Target, the anti-anti-sigma regulatory factor from Planomonospora: MVDQLLYADPQLRIVCQTSVGPSTVRLIGEIDARNTAEVTRTLAHAARIDDSYVIDGSALTFIDVAGTRALITAVGADRRRLRAPSRPLRHILDIAYPLPTGTVTPPAA

Starting minibinder: MSRIEYYKETLERYEGRLSEEEGERIKEALRRNDPDKALRIIRRALGAEGEEAAELYMILKYLEQAQ

Folding the sequences together gives this model.
């Protein structure tokens, strides 16, 4: 297992973890207007390397609606690719992008 | 621009879509940690769900916690 740092700023790290299965792109810290463009660019770049990667959102401590839209856009039709959302991310997902079924995905913790 | 300044600026886009009374009821629900009530008021006032409701909810919650 190899961790590669894809992006960093004072409030956010994006790390790619490669393994035998799909790569995991882990988001660590905070996403807001100051870094949303870089998040979008980083996720687009990651897709050119492994278009089946999953996003691990369990270490996000803050995210706004624009940041959440960037993640939704990155995973497209397959919401399972957005894995283990932290409470801030889950809260926005439930409000803005609810799943059509009556069952919600359990939180990461 | 700070996160607080950015959200205060963004909140201006919702001015005129809430009465003063609605805004106070939303803030009171947030202070009592009642997000379902806050969202019901927001959705009715905006006539909208999804991203707009989430954005206004999140901004008001963030600004209330910053006080």
């Amino acid at each position: 297992m190899v961790d590669q740092l894809l992006y960093a700023d004072p409030q956010l790290r994006i790390v790619c973890q490669t393994s035998v299965g799909p790569s995991t792109v882990r988001l660590i810290g905070e996403i807001d207007a100051r870094n949303t463009a870089e998040v979008t660019r980083t996720l687009a770049h990651a897709a050119r390397i492994d278009d089946s990667y999953v996003i691990d959102g369990s270490a996000l401590t803050f995210i706004d609606v624009a940041g959440t839209r960037a993640l939704i856009t990155a995973v497209g039709a397959d919401r399972r690719r957005l894995r283990a959302p932290s409470r801030p991310l889950r809260h926005i997902l439930d409000i803005a992008y609810p799943l059509p079924t009556g069952t919600v995905t359990p939180p990461a913790a | 621009m700070s996160r607080i300044e950015y959200y205060k600026e963004t909140l201006e886009r919702y001015e005129g879509r809430l009465s003063e009374e609605e805004g106070e009821r939303i803030k009171e629900a947030l202070r009592r940690n009642d997000p379902d009530k806050a969202l019901r008021i927001i959705r009715r006032a905006l006539g909208a769900e999804g991203e707009e409701a989430a954005e206004l909810y999140m901004i008001l919650k963030y600004l209330e916690q910053a006080q």

Every structure and effect described here comes from computational prediction, not from measurement.

## Position 30

How does the binder mutation Leu30→Val affect target engagement?

Prediction: Engagement is probably stronger. Neither side chain, in helix 2, keeps steady contact with the target, so the effect is presumably indirect. Binder Tyr6, Tyr7 and Met58 pick up contacts with target Arg34, Asp64 and His91, respectively, while others fade, including binder Tyr57's hydrogen bond to His91. This variant becomes the template, the design on which further mutations are made.

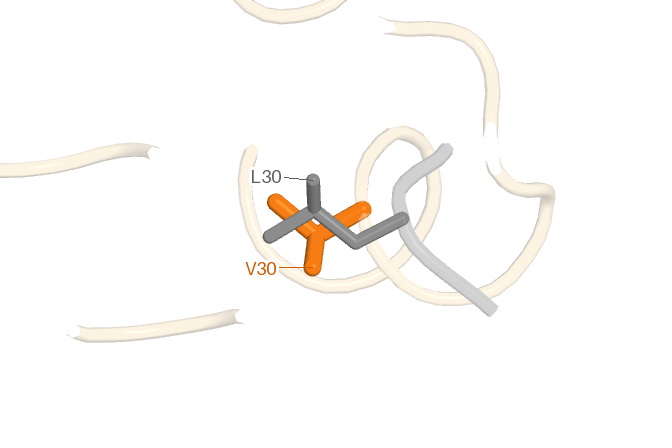
Leu30→Val, with the old binder overlaid on the new pose and no target residue close enough to draw; close-ups show old side chains gray, new ones orange and target residues blue. In every panel, a dashed line is a polar contact in that particular model; some don't hold up in repeat predictions, and the text doesn't count them.

## Position 62

What consequence does Tyr62→Phe have for binding?

Prediction: Binding becomes much weaker. Either ring, on binder helix 4, rests against the target's own Phe62, but binder Tyr6 and Ala54 lose touch with target Arg34 and Ile95. The missing hydroxyl seems to matter, though it has no evident partner on the target. The template stays.

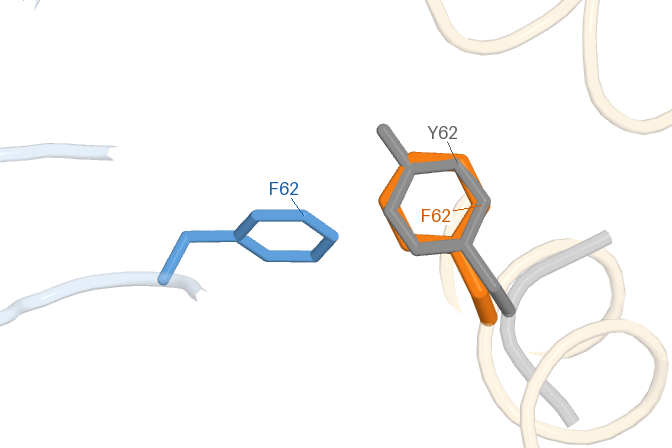
Binder Tyr62→Phe beside target Phe62.

## Positions 16, 62 and 65

What does Gly16→Ala/Tyr62→Phe/Gln65→Glu do to binding?

Prediction: It weakens binding sharply, and the binder cannot be placed reliably. In the template, binder Gly16 and Gln65 have no lasting target contacts. Tyr62→Phe is costly alone and could account for the drop.

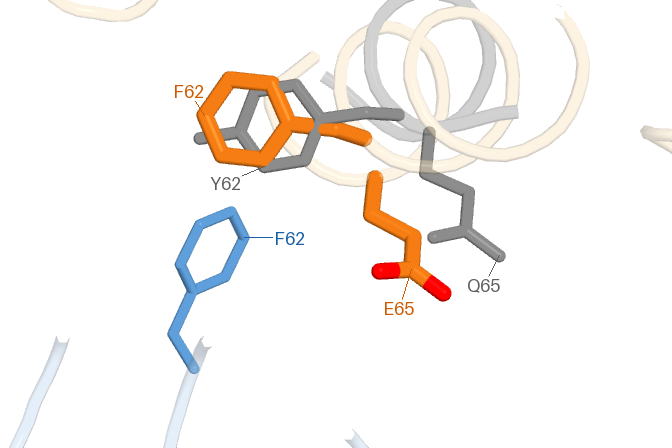
Binder Tyr62→Phe and Gln65→Glu, with target Phe62.

## Position 55

True or false: Glu55→Asn strengthens binding.

Prediction: False; binding gets far weaker, and the pose is uncertain. Binder Glu55, in helix 4, lies against target Val65. Asparagine is shorter, uncharged and less suited to a helix, any of which might contribute.

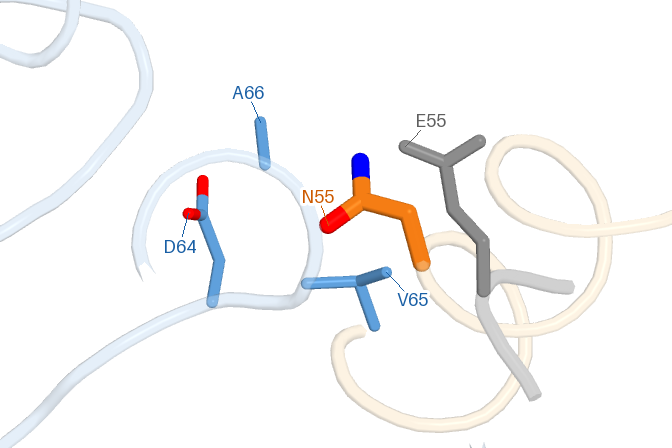
Glu55→Asn near target Asp64, Val65 and Ala66.

## Methionine at 62

Could you say whether the binder attaches better after Tyr62→Met?

Prediction: No, it attaches far less well, with no dependable pose. A flexible chain replaces the ring that meets target Phe62. Since phenylalanine also fares poorly, hydrophobic character alone seems insufficient here.

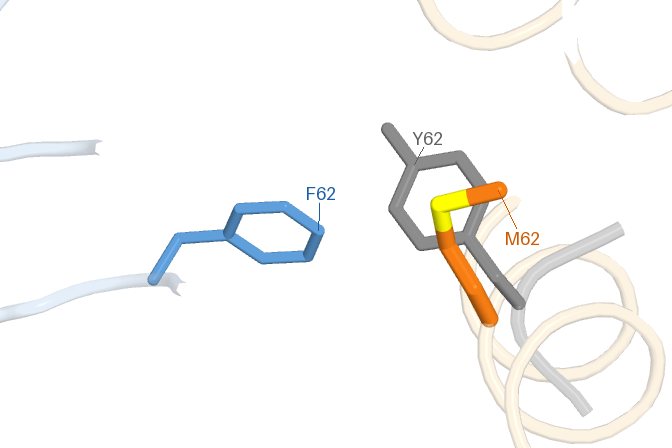
Binder Tyr62→Met beside target Phe62.

## Position 39

Predict the consequence of Leu39→Val for target engagement.

Prediction: Engagement is probably weaker. Binder Leu39, in helix 3, sits against target Ile95, which the shorter valine only grazes. Binder Pro35 gains contact with Ile95, apparently without making up the difference in this setting. The template keeps leucine.

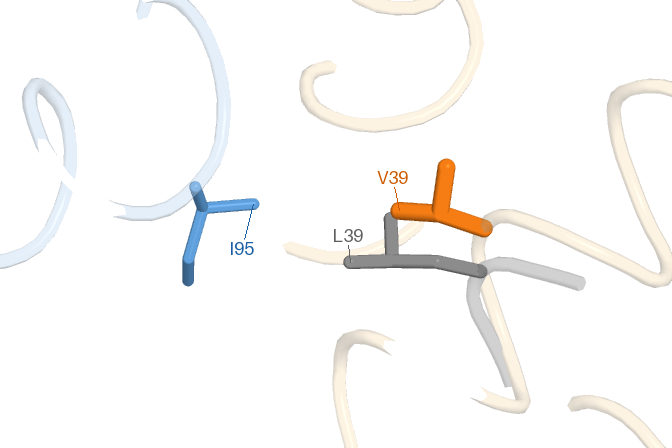
Leu39→Val beside target Ile95.

## Position 58

What consequence does Met58→Ala have for binding?

Prediction: Binding becomes much weaker, and the binder's placement is unclear. In the template, Met58 reaches from helix 4 to target His91. Trimming it to a methyl group plausibly leaves a gap in the interface.

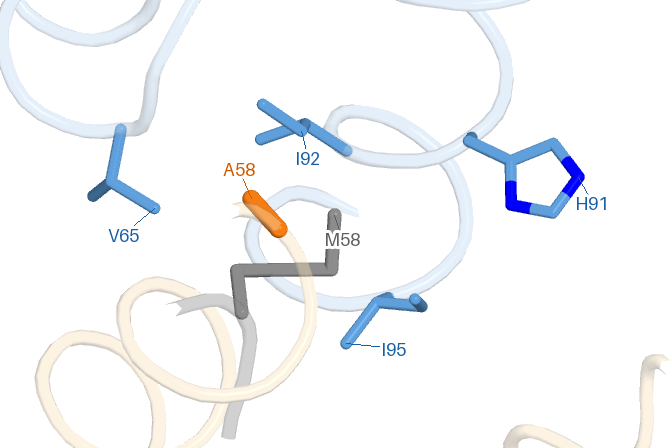
Met58→Ala among target Val65, His91, Ile92 and Ile95.

## Position 3

What does Arg3→Trp do to binding?

Prediction: It weakens binding greatly, leaving no trustworthy pose. Binder Arg3, in helix 1, forms salt bridges with target Glu30 and Asp32 and leans on target Phe62. Tryptophan could suit an aromatic neighbor, but it has no positive charge to offer the acids.

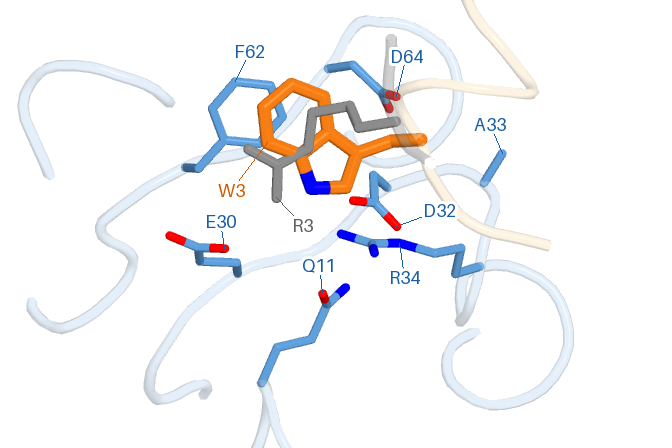
Arg3→Trp overlaid on the template's pose, near target Glu30, Asp32, Arg34 and Phe62.

## Glutamate at 3

True or false: Arg3→Glu strengthens binding.

Prediction: False; binding falls steeply, and the pose is unresolved. Binder Arg3 sits near the like-charged target Arg34, so reversing the charge might relieve some repulsion. But it also sets an acid against target Glu30 and Asp32, which appear to matter more.

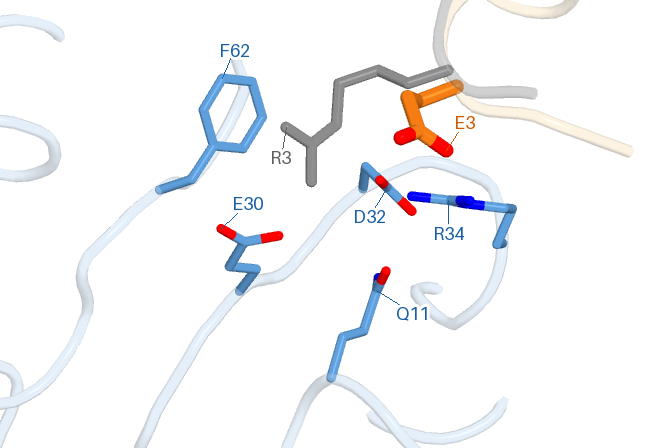
Arg3→Glu overlaid on the template's pose, near target Glu30, Asp32 and Arg34.

## Positions 50, 55 and 62

Does the binder attach better after Gly50→Ile/Glu55→Asn/Tyr62→Phe?

Prediction: No, it attaches much less well, in no clear orientation. Binder Gly50, in a loop, just brushes target Ala96. The other mutations, facing target Val65 and Phe62, are each damaging alone, so the isoleucine cannot be judged.

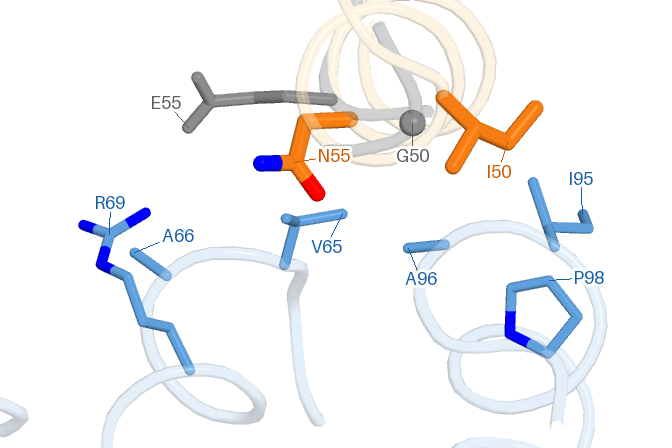
Gly50→Ile and Glu55→Asn overlaid on the template's pose, near target Val65, Arg69 and Ala96.

## Tyrosine at 55

Predict the effect of Glu55→Tyr on target engagement.

Prediction: Engagement is probably far weaker. Tyrosine still meets target Val65, but binder Tyr7 loses its packing against target Phe62 and Asp64. Touching Val65 is evidently not enough, and the larger ring may shift how the binder sits.

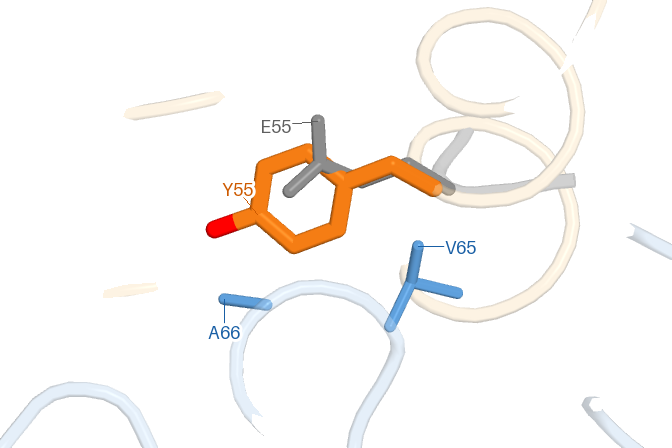
Glu55→Tyr beside target Val65 and Ala66.

## Proline at 55

What consequence does Glu55→Pro have for binding?

Prediction: Binding becomes much weaker, with the pose in doubt. Besides replacing the side chain that meets target Val65, proline removes a backbone hydrogen bond donor and may distort helix 4, which carries much of the interface.

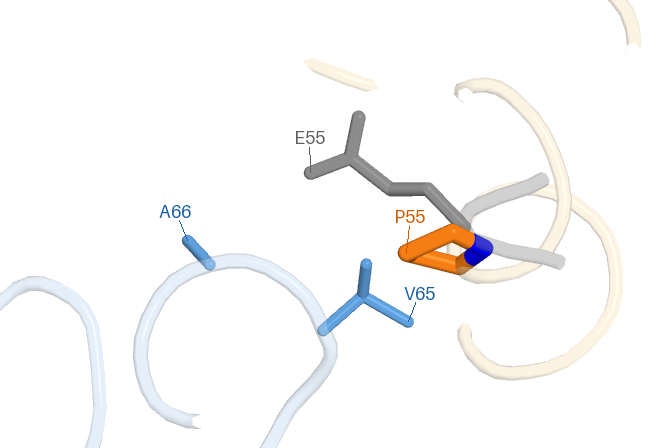
Glu55→Pro overlaid on the template's pose, beside target Val65 and Ala66.

## Positions 2, 6 and 51

What does Ser2→Arg/Tyr6→Lys/Glu51→Asp do to binding?

Prediction: It weakens binding severely, and no reliable pose emerges. Binder Ser2 skims target Arg34, while Tyr6 lies against target Ala33 and Arg34, so added positive charges could be repelled. Binder Glu51 forms a salt bridge with target Arg69 and a hydrogen bond with Tyr97, which aspartate may be too short to keep. The individual effects cannot be separated.

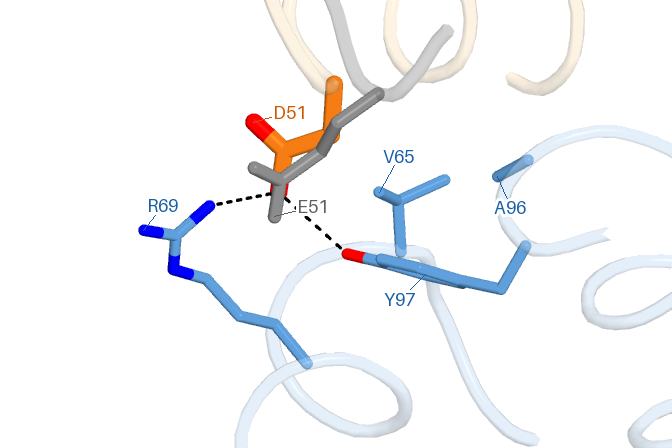
Glu51→Asp near target Val65, Arg69 and Tyr97.

## Valine at 55

True or false: Glu55→Val strengthens binding.

Prediction: False; binding gets much weaker, and the placement is unreliable. Valine looks like a natural partner for target Val65, yet it fares poorly, as asparagine, tyrosine and proline do. All lack glutamate's charge and flexible reach, though the contacts alone do not explain this sensitivity.

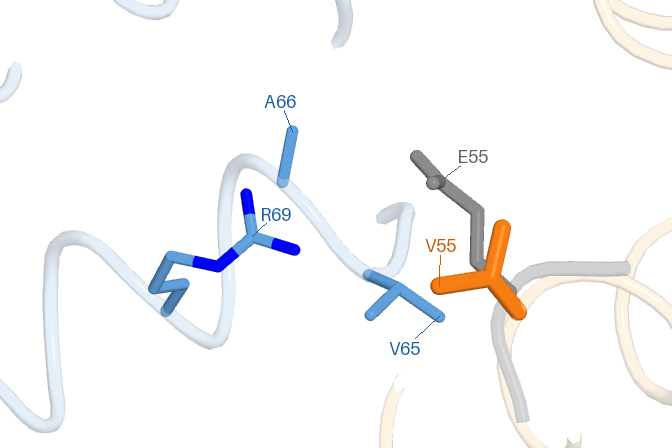
Glu55→Val near target Val65, Ala66 and Arg69.

## Positions 58, 59 and 61

Could you say whether the binder attaches better after Met58→Ala/Ile59→Leu/Lys61→Asp?

Prediction: No, it attaches far less well. Binder Asp61 forms a salt bridge with target Arg87, where lysine had no steady partner, and position 59 stays out of contact. Binder Ala58 touches target Ile92 where methionine met His91, and binder Arg3 loses its salt bridge to target Asp32. Met58→Ala, harmful alone, is the likeliest cause.

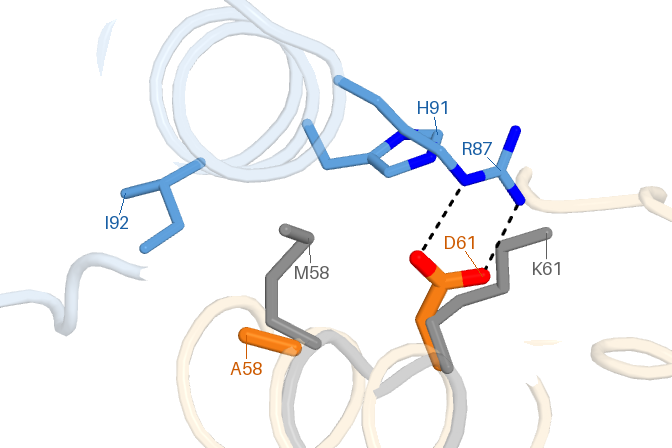
Met58→Ala and Lys61→Asp near target Arg87, His91 and Ile92, with the old binder overlaid on the new pose.

## Glutamine at 3

Predict the consequence of Arg3→Gln for target engagement.

Prediction: Engagement is probably much weaker, and the pose is uncertain. Glutamine is polar but cannot form salt bridges with target Glu30 and Asp32. Together with tryptophan and glutamate, it suggests that this position needs a positive charge.

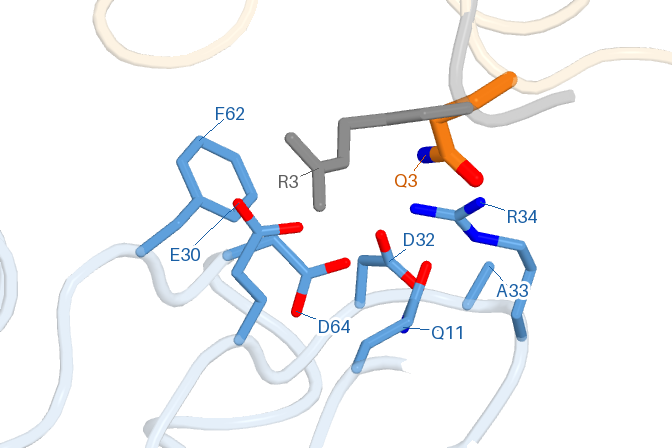
Arg3→Gln near target Glu30, Asp32, Arg34 and Phe62.

## Positions 39, 55 and 62

What consequence does Leu39→Glu/Glu55→Lys/Tyr62→Ala have for binding?

Prediction: Binding becomes far weaker, without a credible pose. The variant puts a charge where leucine met target Ile95, reverses the charge beside target Val65 and removes the ring facing target Phe62. Each position is sensitive to other mutations, so any could contribute. The template still carries only Leu30→Val.

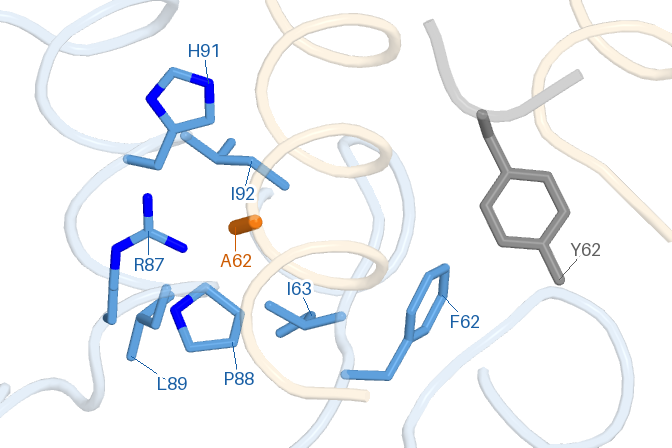
Binder Tyr62→Ala overlaid on the template's pose, near target Phe62, Arg87, His91 and Ile92.

## Positions 33, 39 and 61

What does Asn33→Asp/Leu39→Val/Lys61→Asp do to binding?

Prediction: It strengthens binding greatly, and all three mutations enter the template. Binder Asn33, in a loop, and Lys61, in helix 4, had no steady target partners. Both aspartates now form salt bridges with target Arg87, and Asp33 also hydrogen-bonds to target His91. Binder Val39 and Pro35 nestle against target Ile95, although binder Tyr6 loses its contacts and Tyr7 its hydrogen bond to target Asp64.

Charge pairing around Arg87 is a plausible explanation, but no single mutation can take the credit. Leu39→Val is unfavorable alone, and Lys61→Asp also appears in a much weaker variant, so context seems to matter.

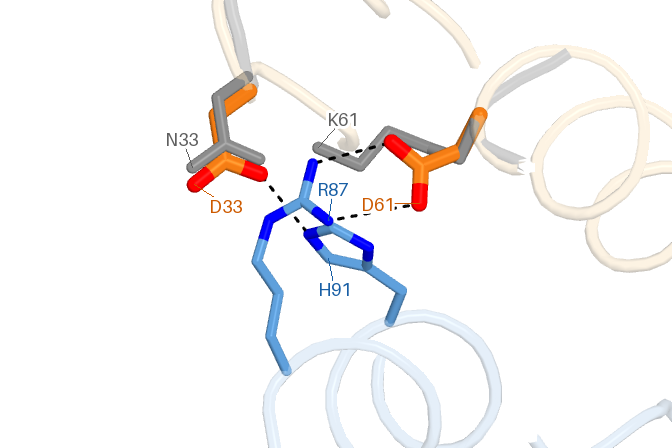
Asn33→Asp and Lys61→Asp beside target Arg87 and His91, with the old binder overlaid on the new pose.

## What the target wants

The best design carries Leu30→Val/Asn33→Asp/Leu39→Val/Lys61→Asp. It has a confidently modelled interface and is predicted to bind far better than the starting design.

Final sequence: MSRIEYYKETLERYEGRLSEEEGERIKEAVRRDDPDKAVRIIRRALGAEGEEAAELYMILDYLEQAQ

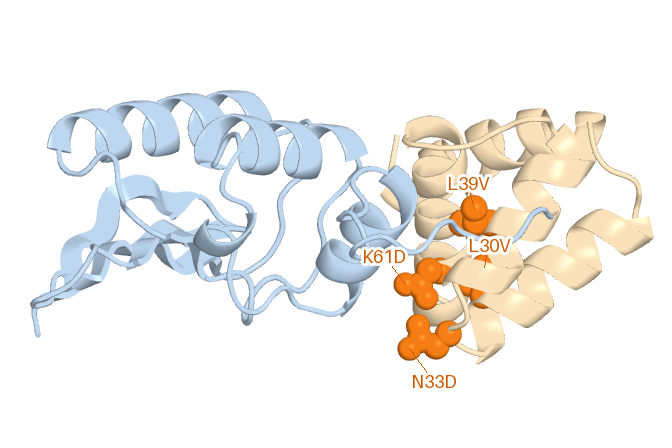
The final complex, with the target pale blue, the binder pale orange and side chains that differ from the start as orange spheres.

The predictions favor matched charges around a largely hydrophobic center. Binder Arg3 pairs with target Glu30 and Asp32, binder Glu51 with target Arg69 and Tyr97, and binder Asp33 and Asp61, supported only in combination, with target Arg87.

In the center, they favor a long hydrophobic side chain at binder position 58, where methionine finally meets target Phe62, Asp64 and Ile92. Binder Tyr7 and Tyr62 supply aromatic rings against target Phe62, while binder Pro35, Val39, Ala54 and Tyr57 cover target Ile95. Valine is preferred to leucine at binder position 30, away from the interface, but at 39 only alongside the new aspartates.

The predictions argue against removing the positive charge at binder position 3, shrinking Met58 to alanine, or replacing Tyr62, even with phenylalanine. They also favor keeping Glu55: although it has no steady target contact in the final model, every replacement tried comes with much weaker predicted binding.